The target is a phage tail tube protein from Sutterella, possibly a single domain of it, and the binder is an 82-residue minibinder with three helices. All structures and binding changes described here come from a computational model, not from experiment.

Target sequence: MDKLAGTCYVKVDGEMLLLQGSLALPLGTASRETIIANGKPVGYSETEVAPYISGTFVVNADFPLETLVNGTAMTVTAECANGLNYTLSDAYLAGDPPEWSPQDNSTVTLRFEGKKGAFA

Starting binder: SRRMVEAYAEAFRLKGVTLSAADRARLATMFAQQLANERAYRARYARAGSEEERDRLFDENRRISKAIKSRNLGRLLRLLRQ

Predicted starting complex, target first:
């Protein structure tokens, strides 16, 4: 595993957010879950989802709370040291995320959804 | 959830705004409204039969999500601008 491959930054309209934890990105337009029956894995399900970026971010004095809450056509980019670059267009800060999102002091879990998502 | 209320309360505090008990209750109400709306929206999005229908659902949900935020956070966001 390349240690630099896990280092990512998230920008909202060019303003950097401080990521503290895992970053979740879609592989495509679908989400997959393992289906369990009688205690055994029997398959998976796929669900169409809007393009998204989800993560846990540091809340500090520079945290752009109003911009994130009010934005409805933001550009949100996840940029990783390994060259991975994923961009959401026409993005907004979505409601409660579907995945478990532990929080501690000075962090918040955010999910951005966009009309289009593209890898660069 | 209670942890999301605390995270938002800290974000406001760092900007010089201290939330009252009523403000915290309003945030909890907002998160409950968001959760209910997002669950319904995602079910419809997943069942949509076309990309055009998904585009319509996306635009509608973005507008509804903003309305939920506006009716619950309007006062607090105005305080940030002062």
């Amino acid at each position: 595993m390349d240690k630099l491959a896990g280092t990512c930054y998230v920008k909202v309209d060019g303003e950097m957010l401080l990521l503290q934890g895992s970053l979740a990105l879609p592989l495509g337009t679908a989400s997959r879950e393992t289906i369990i029956a009688n205690g055994k894995p029997v398959g998976y399900s796929e669900t169409e989802v809007a393009p998204y970026i989800s993560g846990t971010f540091v809340v500090n004095a520079d945290f752009p709370l109003e911009t994130l809450v009010n934005g409805t056509a933001m550009t949100v980019t996840a940029e990783c040291a390994n060259g991975l670059n994923y961009t959401l267009s026409d993005a907004y800060l979505a409601g409660d995320p579907p995945e478990w999102s532990p929080q501690d002091n000075s962090t918040v879990t955010l999910r951005f959804e966009g009309k289009k998502g593209a890898f660069a | 959830s209670r942890r999301m209320v605390e995270a938002y309360a800290e974000a406001f505090r760092l900007k010089g705004v201290t939330l009252s008990a009523a403000d915290r209750a309003r945030l909890a109400t907002m998160f409950a409204q968001q959760l209910a709306n997002e669950r319904a929206y995602r079910a419809r999005y997943a069942r949509a039969g076309s990309e055009e229908e998904r585009d319509r659902l996306f635009d509608e949900n973005r507008r509804i999500s903003k309305a939920i935020k506006s009716r619950n956070l309007g006062r607090l966001l105005r305080l940030l601008r002062q």

Binder helix 1 lays Tyr8, Phe12 and Leu14 against a largely nonpolar target surface that includes Val59, Leu65 and Val108. From helix 2, Arg42 forms a salt bridge with the target's Glu113, and Tyr45 rests on the target loop from Glu48 to Ala50. Helix 3 runs from the target's Lys115, past Tyr92, to the short target helix bearing Leu65, Glu66 and Val69. Each round mutates the working design, meaning the best so far.

## Round 1

L14N with R62W is far less likely to bind, by the model, and is dropped. In the working design, Leu14 lies against the target's Val59, Asn60 and Ala61, while Arg62 hydrogen-bonds to the backbone of the target's Thr72 and Asp90. Asparagine offers less nonpolar surface, and rigid tryptophan is unlikely to reproduce arginine's bonds. The variant cannot be placed reliably, so these explanations are inferences.

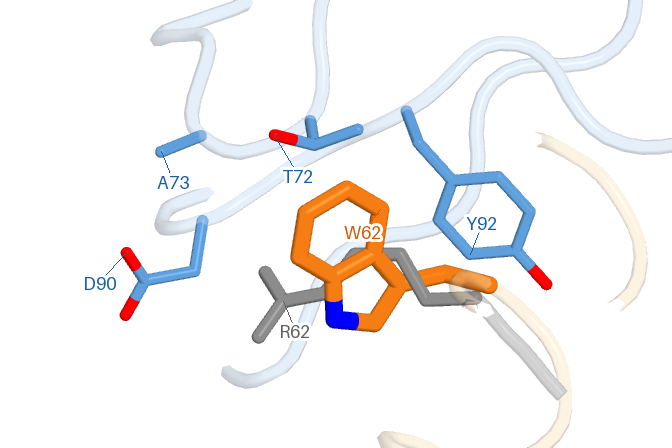
R62W overlaid on the earlier pose near target Thr72, Asp90 and Tyr92, with the old side chain gray, the new one orange and target residues blue. These views use one predicted model apiece and draw its polar contacts as dashes; only those that persist from model to model count as bonds in the text.

## Round 2

Y45W, A46G and L80Y together rank worse and are set aside. Trp45 keeps tyrosine's contacts and also reaches the target's Pro51. Tyr80 stays against the target's Leu65 and adds a hydrogen bond to the backbone of Phe63. These gains do not explain the decline. Position 46 hardly meets the target, but glycine there may destabilize helix 2.

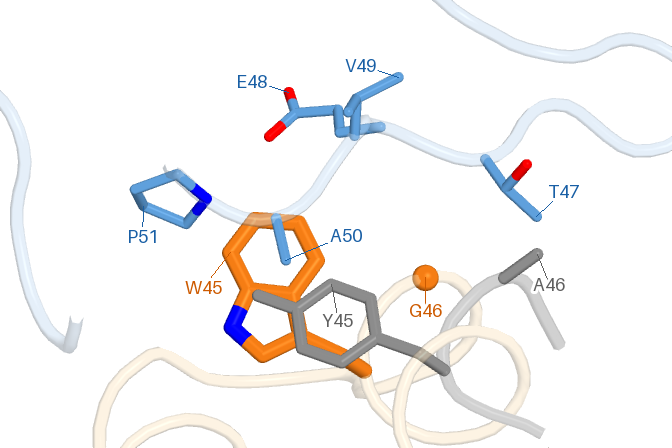
Y45W and A46G beside the target stretch from Thr47 to Pro51.

## Round 3

The pair A11E and R62N is predicted to impair binding and is not kept. Glu11 presses on the target's Val59, Phe63 and Leu65, which alanine only grazed, and binder Leu14 loses touch with Val59. A charge on this nonpolar patch is probably costly. Asn62, much shorter than arginine, gives up the backbone hydrogen bonds.

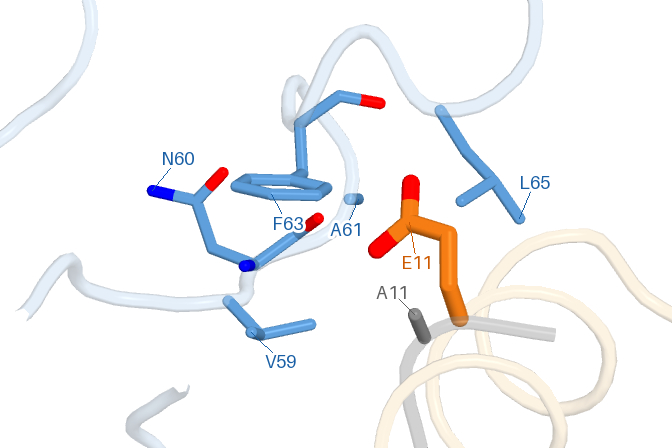
A11E with target Val59, Phe63 and Leu65.

## Round 4

With R3H and R42K, predicted binding is reduced, so the working design stands. His3 trades a backbone hydrogen bond at the target's Gln103 for one at Thr107, and touches Ser101 and Val108. Lys42 keeps the salt bridge to the target's Glu113 but no longer lies against Arg111, though it remains near that like charge. Arginine's flat guanidinium group may suit this spot better.

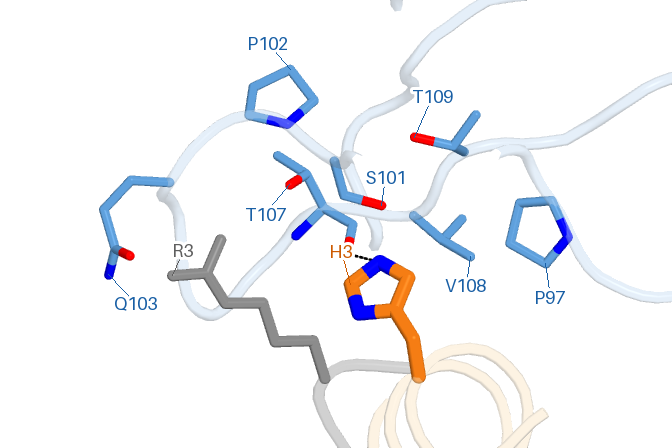
R3H near target Ser101, Gln103, Thr107 and Val108.

## Round 5

A46R, F58H and K66L rank worse as a set and are discarded. Phe58 nestles among the target's Ala50, Tyr92, Glu113, Gly114 and Lys115. The smaller, more polar histidine gains backbone hydrogen bonds but lets go of Ala50 and Glu113. Leu66 cannot make lysine's hydrogen bond to the target's Asn70 backbone, and Arg46 stays peripheral. The changes at 58 and 66 are both plausible costs.

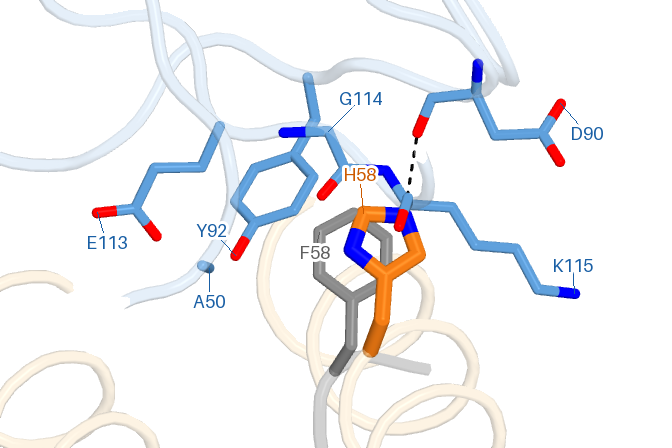
F58H among target Ala50, Asp90, Tyr92, Glu113 and Lys115.

## Round 6

F58Y plus R81K leaves predicted binding about unchanged, and neither is adopted. Tyr58 preserves most of the ring's packing and hydrogen-bonds to the backbone of the target's Asp90, Glu113 and Lys115. Lys81 loses arginine's salt bridge with the target's Glu66. A gain and a loss may cancel, or both may be minor.

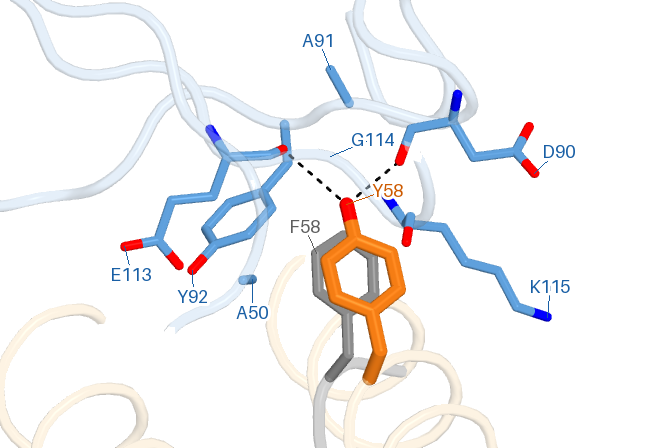
F58Y among target Ala50, Asp90, Tyr92, Glu113 and Lys115.

## Round 7

Combining F12M, R42L and R81K is expected to hurt greatly, and the variant is dropped. The binder docks differently: Met12 leaves the target's Leu65, Lys81 has no stable partner, and Leu42 sits by the target's Asp13 and Thr75, having lost Glu113. Since R81K was tolerated alongside F58Y, suspicion falls more on the missing ring at 12 or charge at 42.

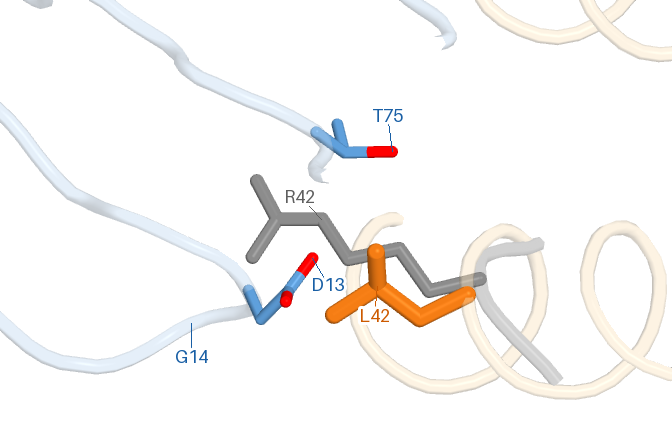
R42L near target Asp13 and Thr75, with the earlier binder overlaid on the variant's pose.

## Round 8

Y45D and L80V rank far worse and go no further. The model finds no convincing placement. Aspartate would replace a broad ring with a negative charge beside the target's Glu48, while the shorter valine might not reach the target's Leu65 and is less suited to a helix.

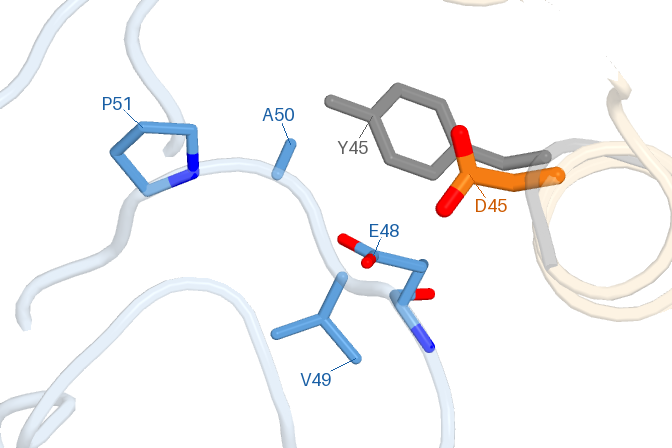
Y45D overlaid on the earlier pose beside target Glu48 to Pro51.

## Round 9

K66Q with L77F is predicted to improve binding, and both enter the working design. Gln66 keeps lysine's hydrogen bond to the target's Asn70 backbone and its contact with Thr72. Where Leu77 met the target's Glu66, Phe77 spreads across Leu65, Glu66 and Val69, although binder Leu73 and Arg81 lose some packing. Broader cover of this target helix is a plausible reason, but the mutations are not tested separately.

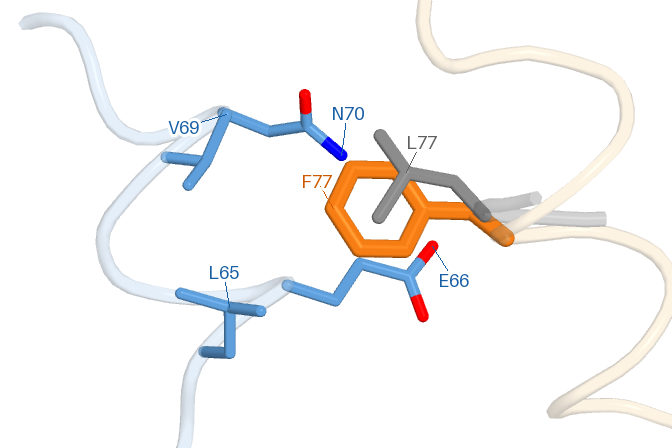
L77F against target Leu65, Glu66, Val69 and Asn70.

## Round 10

A7T and K69T make the binder far less likely to bind, by the model, and are not retained. Thr7 still touches the target's Val108, but binder Met4 loses that contact and Tyr8 loses the target's Val69, suggesting that the branched side chain nudges helix 1. At binder position 69, threonine lacks lysine's reach and forfeits hydrogen bonds to the backbone of the target's Val69 and Leu93.

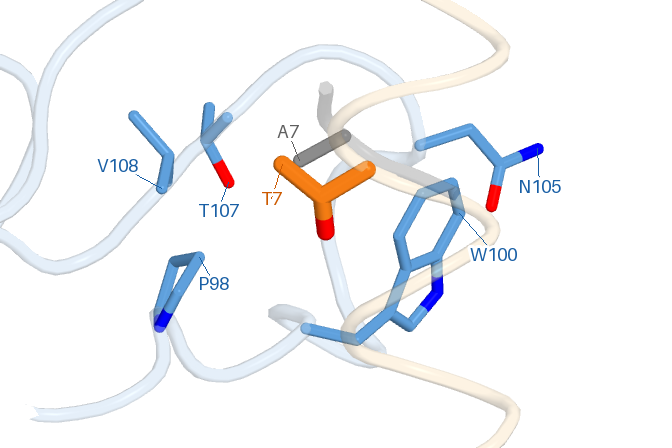
A7T near target Trp100, Thr107 and Val108.

## Round 11

R42Q, Q66K and F77L together rank far worse, so the working design is unchanged. The last two mutations undo round 9, making this the starting sequence with only R42Q. Unlike the start, it has no dependable pose, which points to position 42. Neutral glutamine cannot form the salt bridges that Arg42 now makes with the target's Asp96 and Glu113.

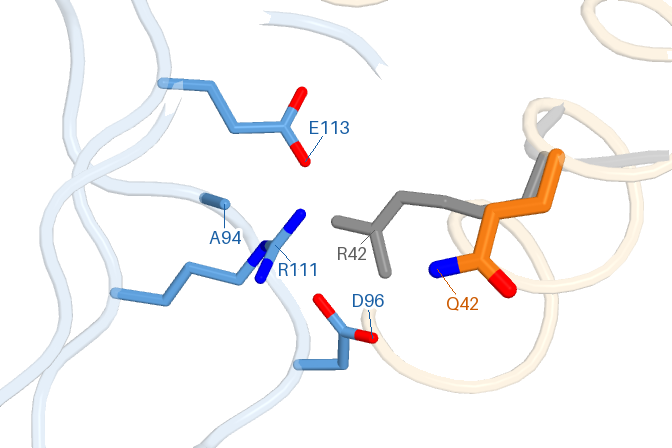
R42Q overlaid on the earlier pose near target Asp96, Arg111 and Glu113.

## Round 12

Predicted binding is sharply reduced by R42E, R62D and F77L, and none is kept. The binder relocates, with Glu42 by the target's Asp13 and Thr75, Asp62 brushing its C-terminus, and Leu77 on its Gly83. In the original site, Glu42 would face acidic target residues and Asp62 could not donate hydrogen bonds to the backbone, which may explain the move.

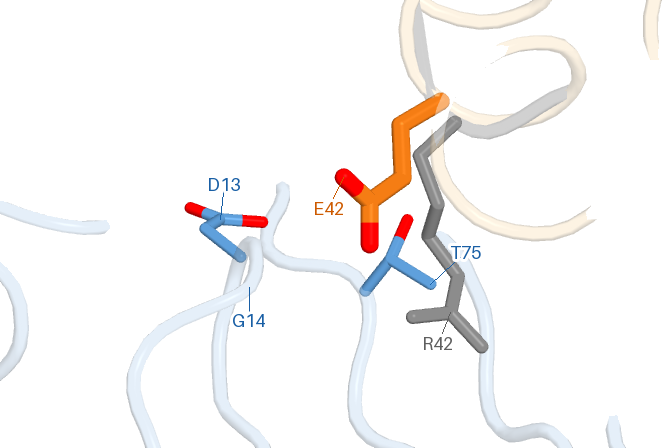
R42E near target Asp13 and Thr75, with the earlier binder overlaid on the variant's pose.

## Round 13

R3H, L35A and L73M rank better, and all are carried forward. Arg3 has been only skimming the target's Ser101, whereas His3 rests on Pro102 and hydrogen-bonds to the Thr107 backbone. Ala35 settles against the target's Asp96, Met73 firms up contact with its Val69, and binder Tyr41 gains a hydrogen bond to its Glu113. The credit cannot be divided, but R3H's presence here suggests that R42K was the liability in round 4.

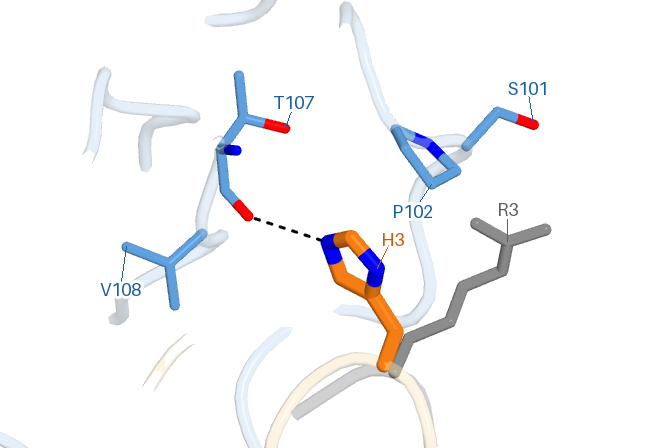
R3H near target Ser101, Pro102, Thr107 and Val108.

## Round 14

A35D, R42M and F58N are predicted to impair binding severely and are left behind. In the original site, Asp35 would meet the target's like-charged Asp96, Met42 would lack the salt bridge, and Asn58 would have no ring to pack. The binder instead docks elsewhere, pairing Asp35 with the target's Lys11, so a new salt bridge need not mean a better design.

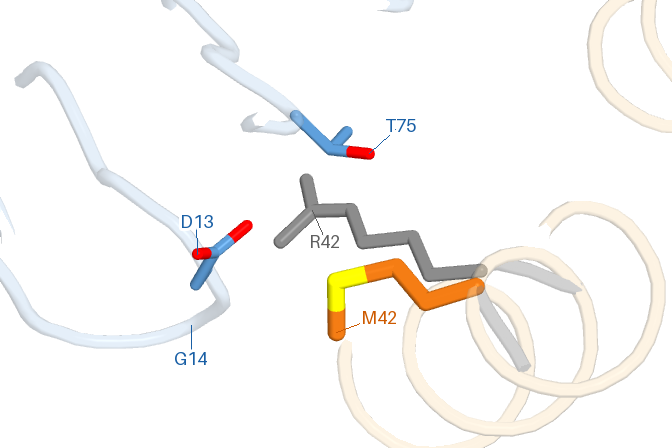
R42M near target Asp13 and Thr75, with the earlier binder overlaid on the variant's pose.

## Round 15

L14A with R42E ranks far worse and is discarded. The pose shifts again, leaving Ala14 without a lasting contact and Glu42 near the target's like-charged Asp13. Losing Leu14's packing and reversing the charge at 42 probably weakens the hold of both helix 1 and helix 2.

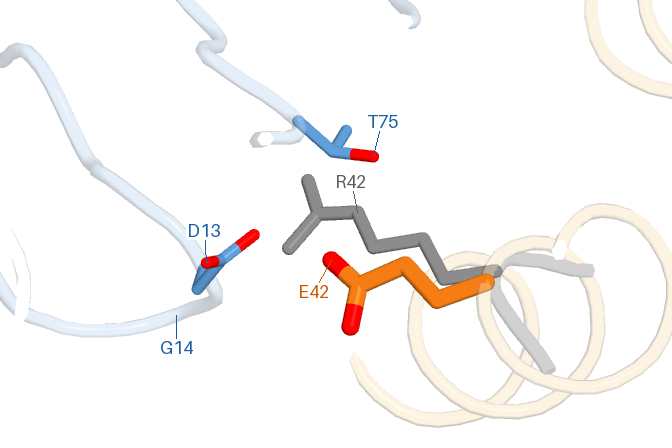
R42E near target Asp13 and Thr75, with the earlier binder overlaid on the variant's pose.

## Round 16

M4Y, L14A and R62D are expected to hurt badly, and the working design stays. No trustworthy pose emerges, even with Arg42 intact. Tyrosine may crowd the space Met4 fills against the target's Pro97 and Val108. Ala14 offers little to pack with, and Asp62 would bring a negative charge toward the target's Asp90.

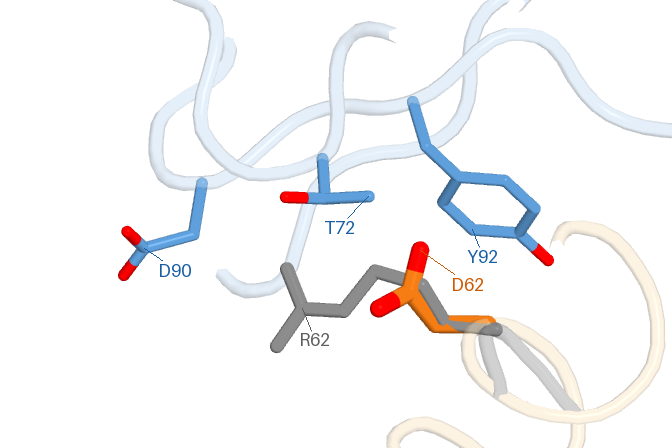
R62D overlaid on the earlier pose near target Thr72, Asp90 and Tyr92.

## Round 17

By the model, L14A, D55Q and S65E leave the binder far less likely to bind, and they are dropped. Its placement is again uncertain. Besides trimming Leu14, the variant removes Asp55's salt bridge to the target's Lys115. It also puts a larger, charged side chain where Ser65 lightly meets the target's Tyr92, Leu93 and Gly95.

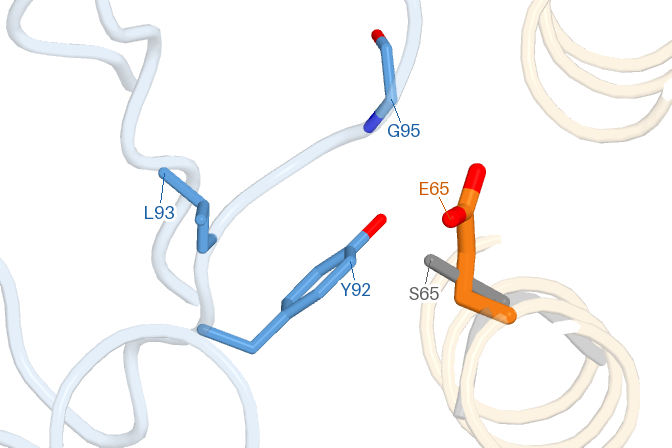
S65E overlaid on the earlier pose near target Tyr92, Leu93 and Gly95.

## Round 18

K15Q, K69F and F77L rank far worse and are not adopted. The model cannot settle on a pose. Gln15 might preserve lysine's hydrogen bond to the target's Ala61 backbone, but Phe69 cannot replace the bonds to the target's Val69 and Leu93, and Leu77 would cover less of the target helix.

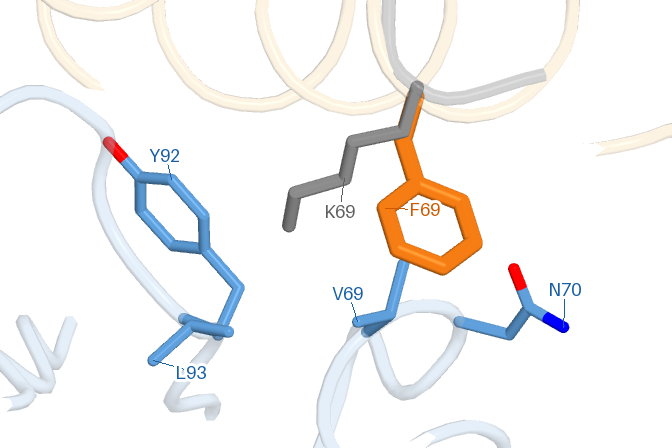
K69F overlaid on the earlier pose near target Val69, Asn70, Tyr92 and Leu93.

## What this target wants

The best design is the one from round 13, carrying R3H, L35A, K66Q, L73M and L77F. It ranks far better than the start, and its predicted interface is confident.

Final binder: SRHMVEAYAEAFRLKGVTLSAADRARLATMFAQQAANERAYRARYARAGSEEERDRLFDENRRISQAIKSRNMGRLFRLLRQ

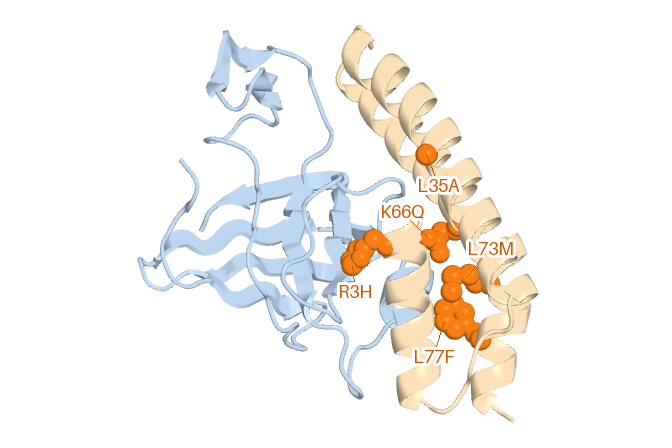
The final complex, with the target pale blue, the binder pale orange and side chains that differ from the start as orange spheres.

The predictions favor long, positive side chains at several binder positions. Arg42, which pairs with the target's Glu113, has the strongest support: every variant replacing it ranks worse, even with lysine. Arg62 and Lys69 appear suited to reaching the target's backbone with hydrogen bonds.

They also favor nonpolar cover: Leu14 by the target's Val59, Phe12 on its Leu65, and Met73 and Phe77 along its short helix. Aromatic rings suit binder positions 45 and 58, with tyrosine apparently tolerated at 58. Small residues fit at 7, 11 and 35, while His3 and Gln66 bond to the target backbone and Asp55 pairs with the target's Lys115.

The model disfavors variants that shorten Leu14, Arg62 or Lys69, add charge against the nonpolar patch, or place acids near the target's Glu48, Asp90, Asp96 or Glu113. Because mutations come in groups, most of these preferences remain inferences about individual positions.